# Reading a nanobody interface on a bacterial VOC family protein

The nanobody studied here covered a patch of a bacterial VOC family protein made up of one face of a helix, the loop that follows it and the neighbouring strands.

Target sequence: MEARFGHVNLVARDWRALAAFYIRVFGCSLVPPERDYQGPELSAGTGVPEAALRGVHLRLPGLGSEGPTLEIYEYAQELDRPPSAANRHGFGHLAFAVPDVEAARSIVLGEGGEPVGDVVTLQTSDGRHVTWAYVTDPEGNILELQSWAPA

Starting nanobody: QVQLVESGGGLVQPGGSLRLSCVASGFTISSIPSISLGWFRQAPGKEREGLSLILGKDPSITSYSDSVKGRFTISRDNAKNTVYLQMNSLKPEDTAVYYCVAFISYKRNLTDYWGQGTQVTVSS

The predicted pose of the binder on its target:
């Protein structure tokens, strides 16, 4: 089987506000059209009774116009989740490579994100250095900001 | 009848500016919850390229392709039912036919409307 990575999905309380965050902070771009789905095929496919959703895809930066997307959906019927934690089972975080982790962290916090940990620099086994930090977007999804330097 | 009509194209020198307008008729932009509007262009022998989009319900949400980011600005005026593209620092490679587009999603119905296009030529 041959596969190509398509997208990552976020389920949002407010898809427009969350999409705006990723556009402004990370330079994602809208991929038309906006989604407005409901009906029995959606309910069967998602396993959500009477599913209805709205949202959009965003092109992730740095991989060209045919690269993968971030899909942000808001369901009419929502379920709460526990607070995010870096060590919680499941999908952990999305990572964005940035030129300056301290500056990017400040921008994230100014746009409604929250800190998870400190900015740290580690030397990896191949001799390179990675500077990174965990933050959240405005809805508590964990993001990694990272930058690499040669050995 | 739904129509999008572009204007403001023309001949301009490198480094110059143009402002494109797109007037919508047959619908009111602010009345459609799942509408996005924007601009595409097509140069001779090239594929159509998406440039910029603006959400209908929240006009503060805009995006740009890398090729125009920092030089072009999309905006709209709901009272005039019009979308604009301000193009600054124009280059010869911006020469193309520019199209206004509206993407409308309502339940399972997905519809796009295109204007006729307006020519922009950047040349000495």
């Amino acid at each position: 089987m041959e596969a190509r990575f398509g997208h990552v999905n976020l389920v949002a309380r407010d898809w427009r506000a969350l999409a705006a965050f990723y556009i402004r902070v990370f330079g994602c771009s809208l991929v038309p059209p906006e989604r407005d789905y409901q009906g029995p095929e959606l309910s069967a496919g998602t396993g959500v009774p009477e599913a209805a959703l709205r949202g959009v895809h965003l092109r992730l930066p740095g991989l060209g116009s045919e690269g993968p997307t971030l899909e942000i959906y808001e369901y009419a019927q929502e379920l709460d989740r526990p607070p995010s934690a870096a060590n919680r089972h499941g999908f952990g975080h999305l990572a964005f490579a940035v030129p300056d982790v301290e500056a990017a962290r400040s921008i994230v916090l100014g746009e409604g994100g929250e800190p998870v940990g400190d900015v740290v620099t580690l030397q990896t086994s191949d001799g390179r250095h990675v500077t990174w930090a965990y933050v959240t977007d405005p809805e508590g999804n964990i993001l990694e900001l990272q930058s690499w330097a040669p050995a | 009848q739904v129509q999008l009509v572009e204007s403001g194209g023309g001949l301009v020198q490198p480094g110059g500016s143009l402002r494109l307008s797109c007037v919508a008729s047959g619908f009111t932009i602010s009345s459609i919850p799942s509408i996005s509007l924007g601009w595409f262009r097509q140069a001779p022998g090239k594929e159509r390229e998406g440039l910029s989009l603006i959400l209908g319900k929240d006009p503060s949400i805009t995006s740009y392709s890398d090729s125009v980011k920092g030089r072009f600005t999309i905006s709209r005026d709901n009272a005039k039912n019009t979308v604009y593209l301000q193009m600054n620092s124009l280059k010869p490679e911006d020469t193309a036919v520019y199209y206004c587009v509206a993407f409308i999603s309502y339940k399972r119905n997905l519809t796009d409307y295109w204007g006729q296009g307006t020519q922009v030529t950047v040349s000495s």

Every structure was predicted, and every verdict on binding was computed from those models rather than measured. Residues are numbered sequentially along each chain, without an antibody numbering scheme. Each nanobody mutant was compared with the parent, meaning the best design up to that point.

## 1. Phe103→Glu

Phe103, in CDR3, rested against Pro32 in the target's loop. The mutant came out behind in the prediction and was dropped. It gave no reliable model of the complex, but a charged carboxylate is probably a poor substitute for an aromatic ring lying on proline.

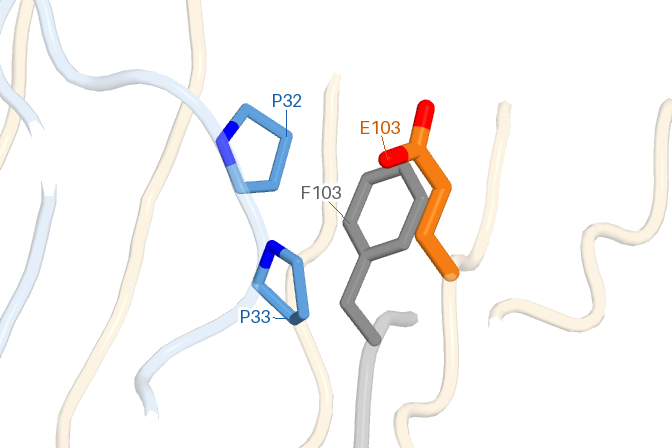
Phe103→Glu beside target Pro32 and Pro33, with the old side chain in gray, the new one in orange and target residues in blue. Here and below, any dashes link polar atoms that lie close in one sampled model; only those that persist from model to model count as bonds in the text.

## 2. Ile35→Asn

Ile35, in CDR1, only grazed target Glu34. Predicted affinity was lower with asparagine, so isoleucine stayed. The mutant could not be placed with confidence, and so faint a contact does not explain the loss. Isoleucine may instead support the nanobody's own fold.

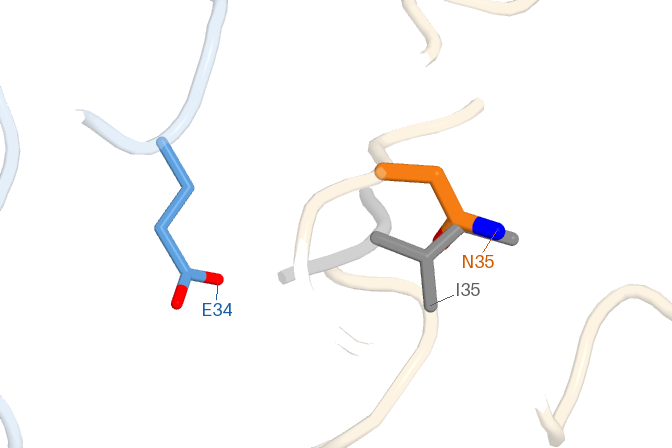
Ile35→Asn beside target Glu34.

## 3. Ile61→Ala

In CDR2, Ile61 lay against Arg16 and Ala20 of the target's helix. The alanine mutant scored below the parent and was set aside. Its position on the target was uncertain, although a methyl group plausibly falls short of the helix.

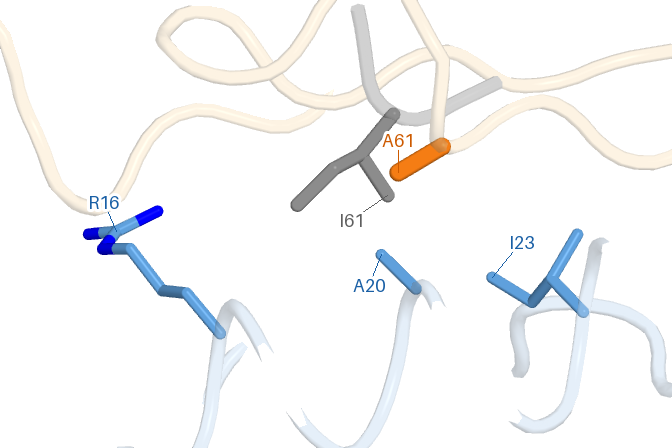
Ile61→Ala with target Arg16, Ala20 and Ile23.

## 4. Ser105→Val

Ser105, in CDR3, made a hydrogen bond to the backbone of target Glu34. Valine came out behind in the prediction, leaving the parent unchanged. No dependable pose emerged. The likely cost was the hydroxyl, since valine's side chain cannot form hydrogen bonds.

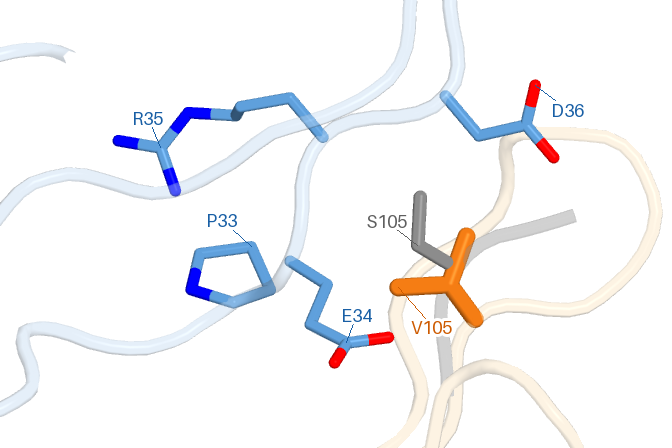
Ser105→Val with target Pro33, Glu34, Arg35 and Asp36.

## 5. Pro33→Glu

The nanobody's Pro33, in CDR1, made only glancing contact with target Arg16, Glu34 and Arg54. This mutant scored above the parent and replaced it.

Glu33 formed salt bridges with both arginines, leaned on Arg54 and made a backbone hydrogen bond to Arg16. Elsewhere, nanobody Ser63 gained contact with target Ile23. A negative charge probably suited this basic patch, and removing the proline ring may also have freed the backbone for bonding.

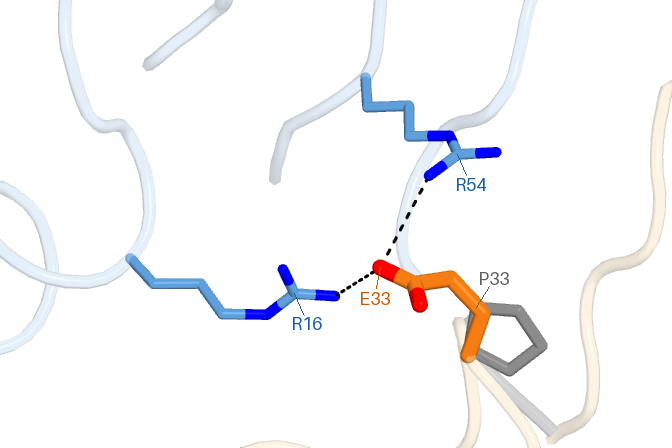
Pro33→Glu with target Arg16 and Arg54.

## 6. Arg108→Thr

Arg108, in CDR3, had formed a salt bridge with target Glu41 in the starting design, but in the parent it merely brushed target Asp36 and Gln38. Predicted affinity was far higher with threonine, and the change was carried forward.

Thr108 made a backbone-to-backbone hydrogen bond with target Asp36, packed against Tyr37 and bonded to the backbone of Gln38. The backbone of nanobody Ile35 also gained a bond to target Glu34, while nanobody Glu33 lost its salt bridge to target Arg54. Threonine favors extended backbones and carries a hydroxyl, which probably helped CDR3 lie along the target strand.

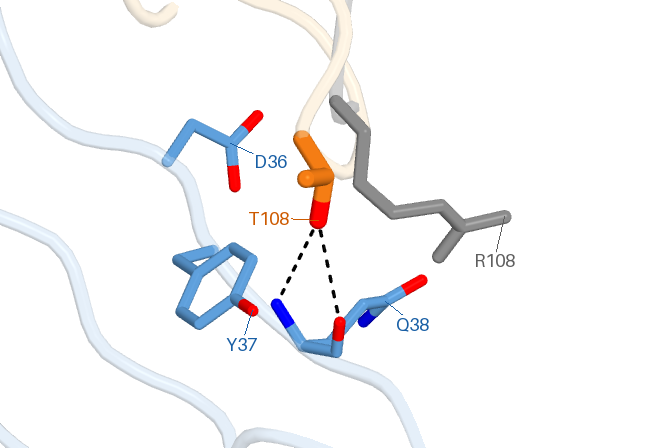
Arg108→Thr with target Asp36, Tyr37 and Gln38.

## 7. Ser34→Asn

Ser34, in CDR1, sat just within reach of target Glu34, Arg35, Asp36 and Arg54. The prediction put the mutant behind the parent, and serine was retained.

Asn34 packed against target Glu34 and hydrogen-bonded to Asp36, and nanobody Glu33 recovered its salt bridge to target Arg54. These gains do not explain the result, and they show why added contacts alone are an unsafe guide.

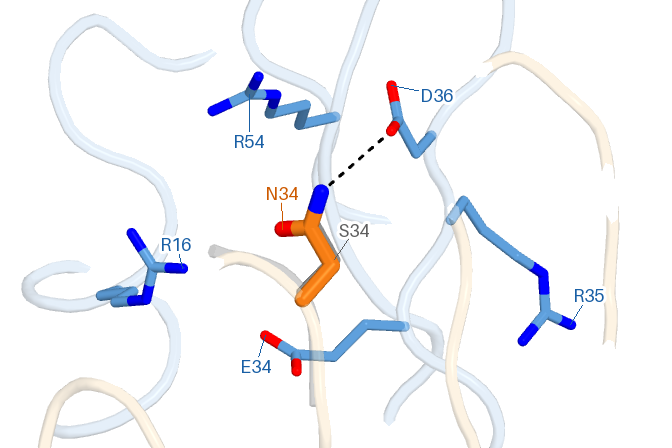
Ser34→Asn with target Arg16, Glu34, Arg35, Asp36 and Arg54.

## 8. Thr108→Leu

Thr108 touched target Tyr37 and was hydrogen-bonded to the backbone on either side of it, at Asp36 and Gln38. Leucine scored far below the parent and was not kept.

Leu108 still touched Tyr37, but those hydrogen bonds disappeared, as did the backbone bond from nanobody Lys107 to target Asp36. The salt bridge between nanobody Glu33 and target Arg54 returned without making up the difference. This site appeared to depend on polar pairing with the strand, which hydrophobic bulk could not replace.

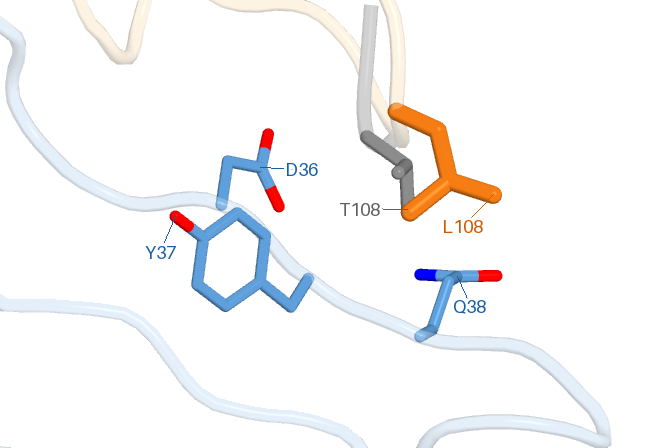
Thr108→Leu with target Asp36, Tyr37 and Gln38.

## 9. Phe103→Asp

In this parent, Phe103 covered both Pro32 and Pro33 of the target. With aspartate, predicted affinity was far lower, so phenylalanine remained. The modelled complex was too uncertain to interpret. As with glutamate, the likely problem was putting a water-loving charge against nonpolar proline rings.

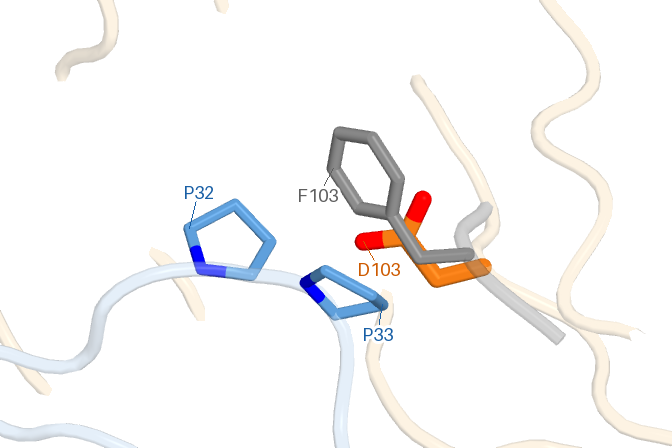
Phe103→Asp, laid onto the parent's pose, with target Pro32 and Pro33.

## 10. Ile61→Val

Ile61 still spanned target Arg16 and Ala20. Valine scored about level with the parent, which was retained. Val61 kept the Ala20 contact and lost the one with Arg16. Taken with the alanine result, this suggested that a branched side chain reaching Ala20 was sufficient.

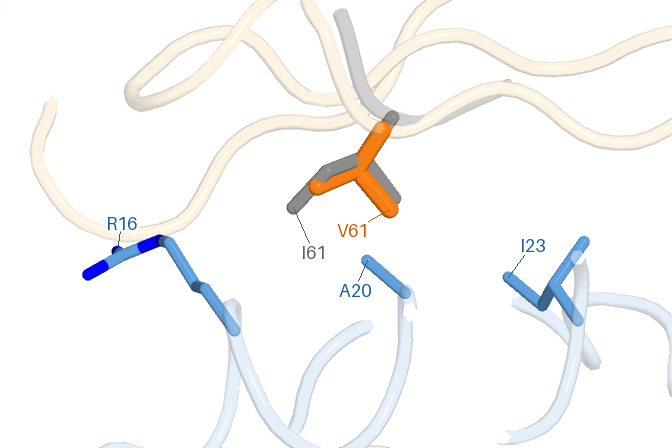
Ile61→Val with target Arg16, Ala20 and Ile23.

## 11. Leu55→Asn

Leu55, in CDR2, nestled among target Trp15, Arg16, Leu30 and Glu34. The mutant came out far behind in the prediction and was discarded.

Asn55 exchanged that packing for hydrogen bonds to Arg16 and Glu34. Target Glu34 also gained a bond from nanobody Ser36 and lost its bond to the backbone of nanobody Ile35. Polar groups already bond well to water, so the new bonds probably could not repay the lost hydrophobic contact with target Trp15 and Leu30.

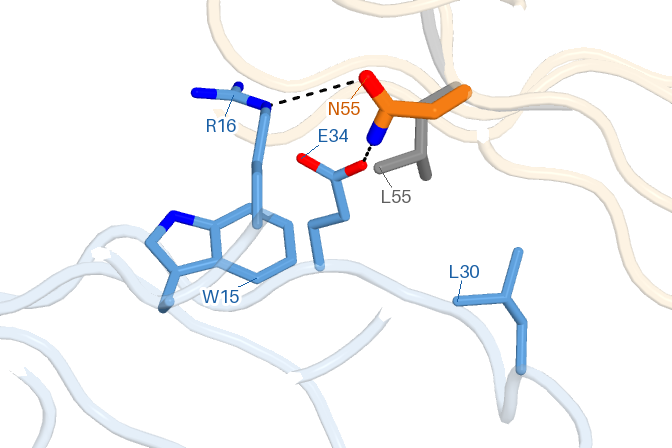
Leu55→Asn with target Trp15, Arg16, Leu30 and Glu34.

## 12. Leu110→Ser

Leu110, in CDR3, leaned on target Pro33. Serine came out ahead in the prediction, and this mutant became the parent.

Ser110 still touched the proline, while the backbone bond from nanobody Ile35 to target Glu34 was lost. The contacts leave the gain unexplained. One possibility is that a smaller, polar residue let CDR3 settle more comfortably.

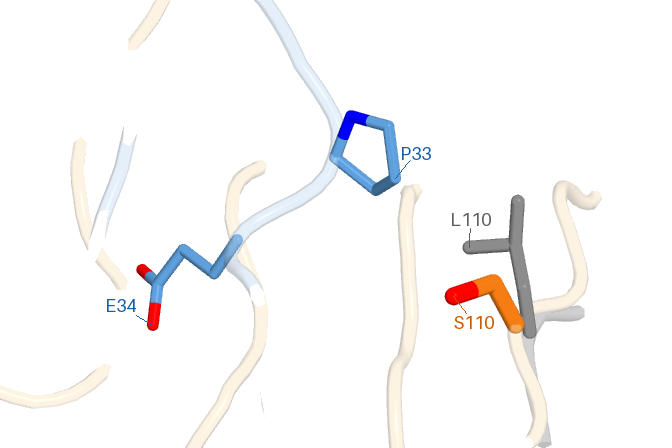
Leu110→Ser with target Pro33 and Glu34.

## 13. Ile61→Val

This change was repeated in the parent carrying Ser110, where Ile61 again contacted target Arg16 and Ala20. Predicted affinity was essentially unchanged, and isoleucine stayed. Val61 once more touched only Ala20, supporting the inference that this position could spare its contact with Arg16.

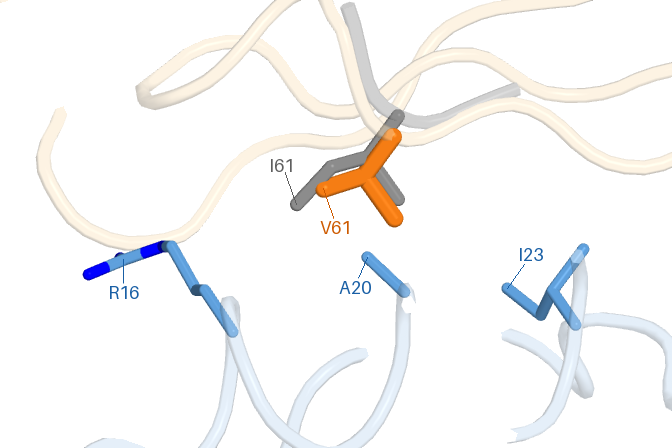
Ile61→Val near target Arg16, Ala20 and Ile23.

## 14. Glu33→Arg

Glu33 held target Arg16 through a salt bridge and a backbone hydrogen bond, and lay against target Arg54. The charge-reversed mutant scored below the parent and was dropped.

Arg33 formed a salt bridge with target Asp36. It also packed against Arg54 and made a backbone bond to it, bringing like charges close together. Nanobody Ser34 gained contact with target Glu34 and bonds to Asp36 and Arg54, whereas nanobody Lys107 lost its hold on target Asp36 and Gln38. Repulsion and the lost contacts, including those with Arg16, probably outweighed the additions.

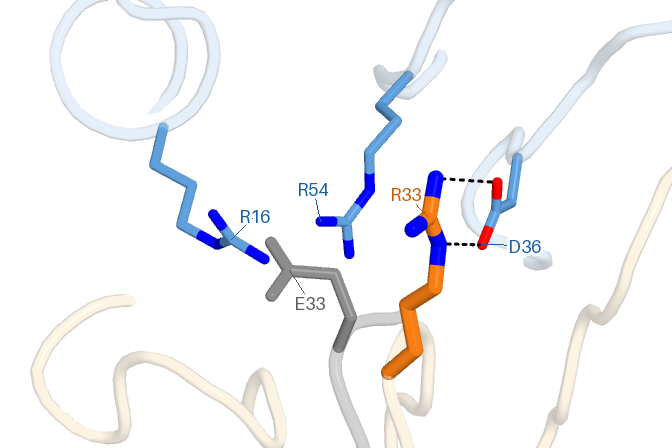
Glu33→Arg with target Arg16, Asp36 and Arg54.

## 15. Phe103→Tyr

Phe103 lay across target Pro32 and Pro33. Tyrosine came out roughly even in the prediction, so the parent was kept. Tyr103 covered the same prolines, suggesting that the ring supplied what the acidic residues had lacked and that the hydroxyl mattered little.

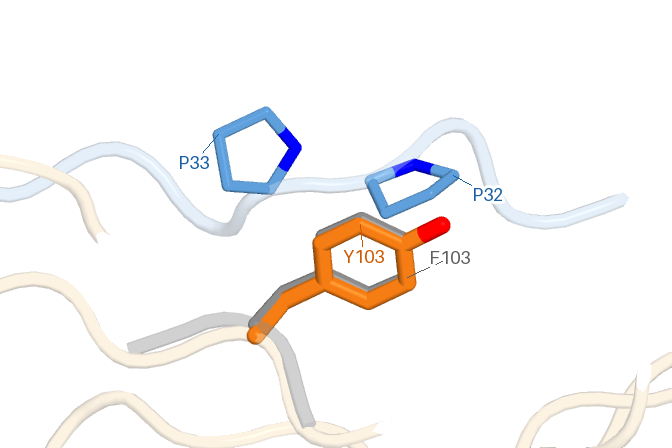
Phe103→Tyr with target Pro32 and Pro33.

## The final design

The best design of the series carried Pro33→Glu + Arg108→Thr + Leu110→Ser. Its predicted affinity was far higher than that of the starting nanobody, and its interface was modelled with confidence.

Final sequence: QVQLVESGGGLVQPGGSLRLSCVASGFTISSIESISLGWFRQAPGKEREGLSLILGKDPSITSYSDSVKGRFTISRDNAKNTVYLQMNSLKPEDTAVYYCVAFISYKTNSTDYWGQGTQVTVSS

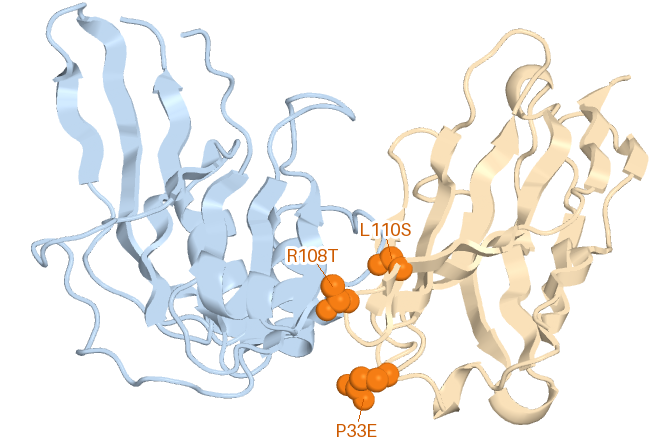
The whole final complex, with the target in pale blue, the nanobody in pale orange and side chains that differ from the start as orange spheres.

## What this target wants from a binder

Over the target's helix and loop, the predictions favored nonpolar packing. That meant leucine at nanobody position 55 against target Trp15 and Leu30, isoleucine or valine at 61 against target Ala20, and phenylalanine or tyrosine at 103 over the target's prolines. Nanobody Leu53 and Ser63 also contacted the loop but were never varied.

Along the end of the loop and the following strand, they favored small hydroxyl-bearing residues able to bond to the target's backbone, namely Ser105 and Thr108 in CDR3. They also preferred glutamate at nanobody position 33, facing target Arg16 and Arg54, and, for less clear reasons, serine at 34 and 110 and isoleucine at 35.

The nanobody substitutions to avoid, by these predictions, were above all an acid at 103, asparagine at 55 and a bulky leucine or arginine at 108, followed by alanine at 61, valine at 105 and proline or arginine at 33.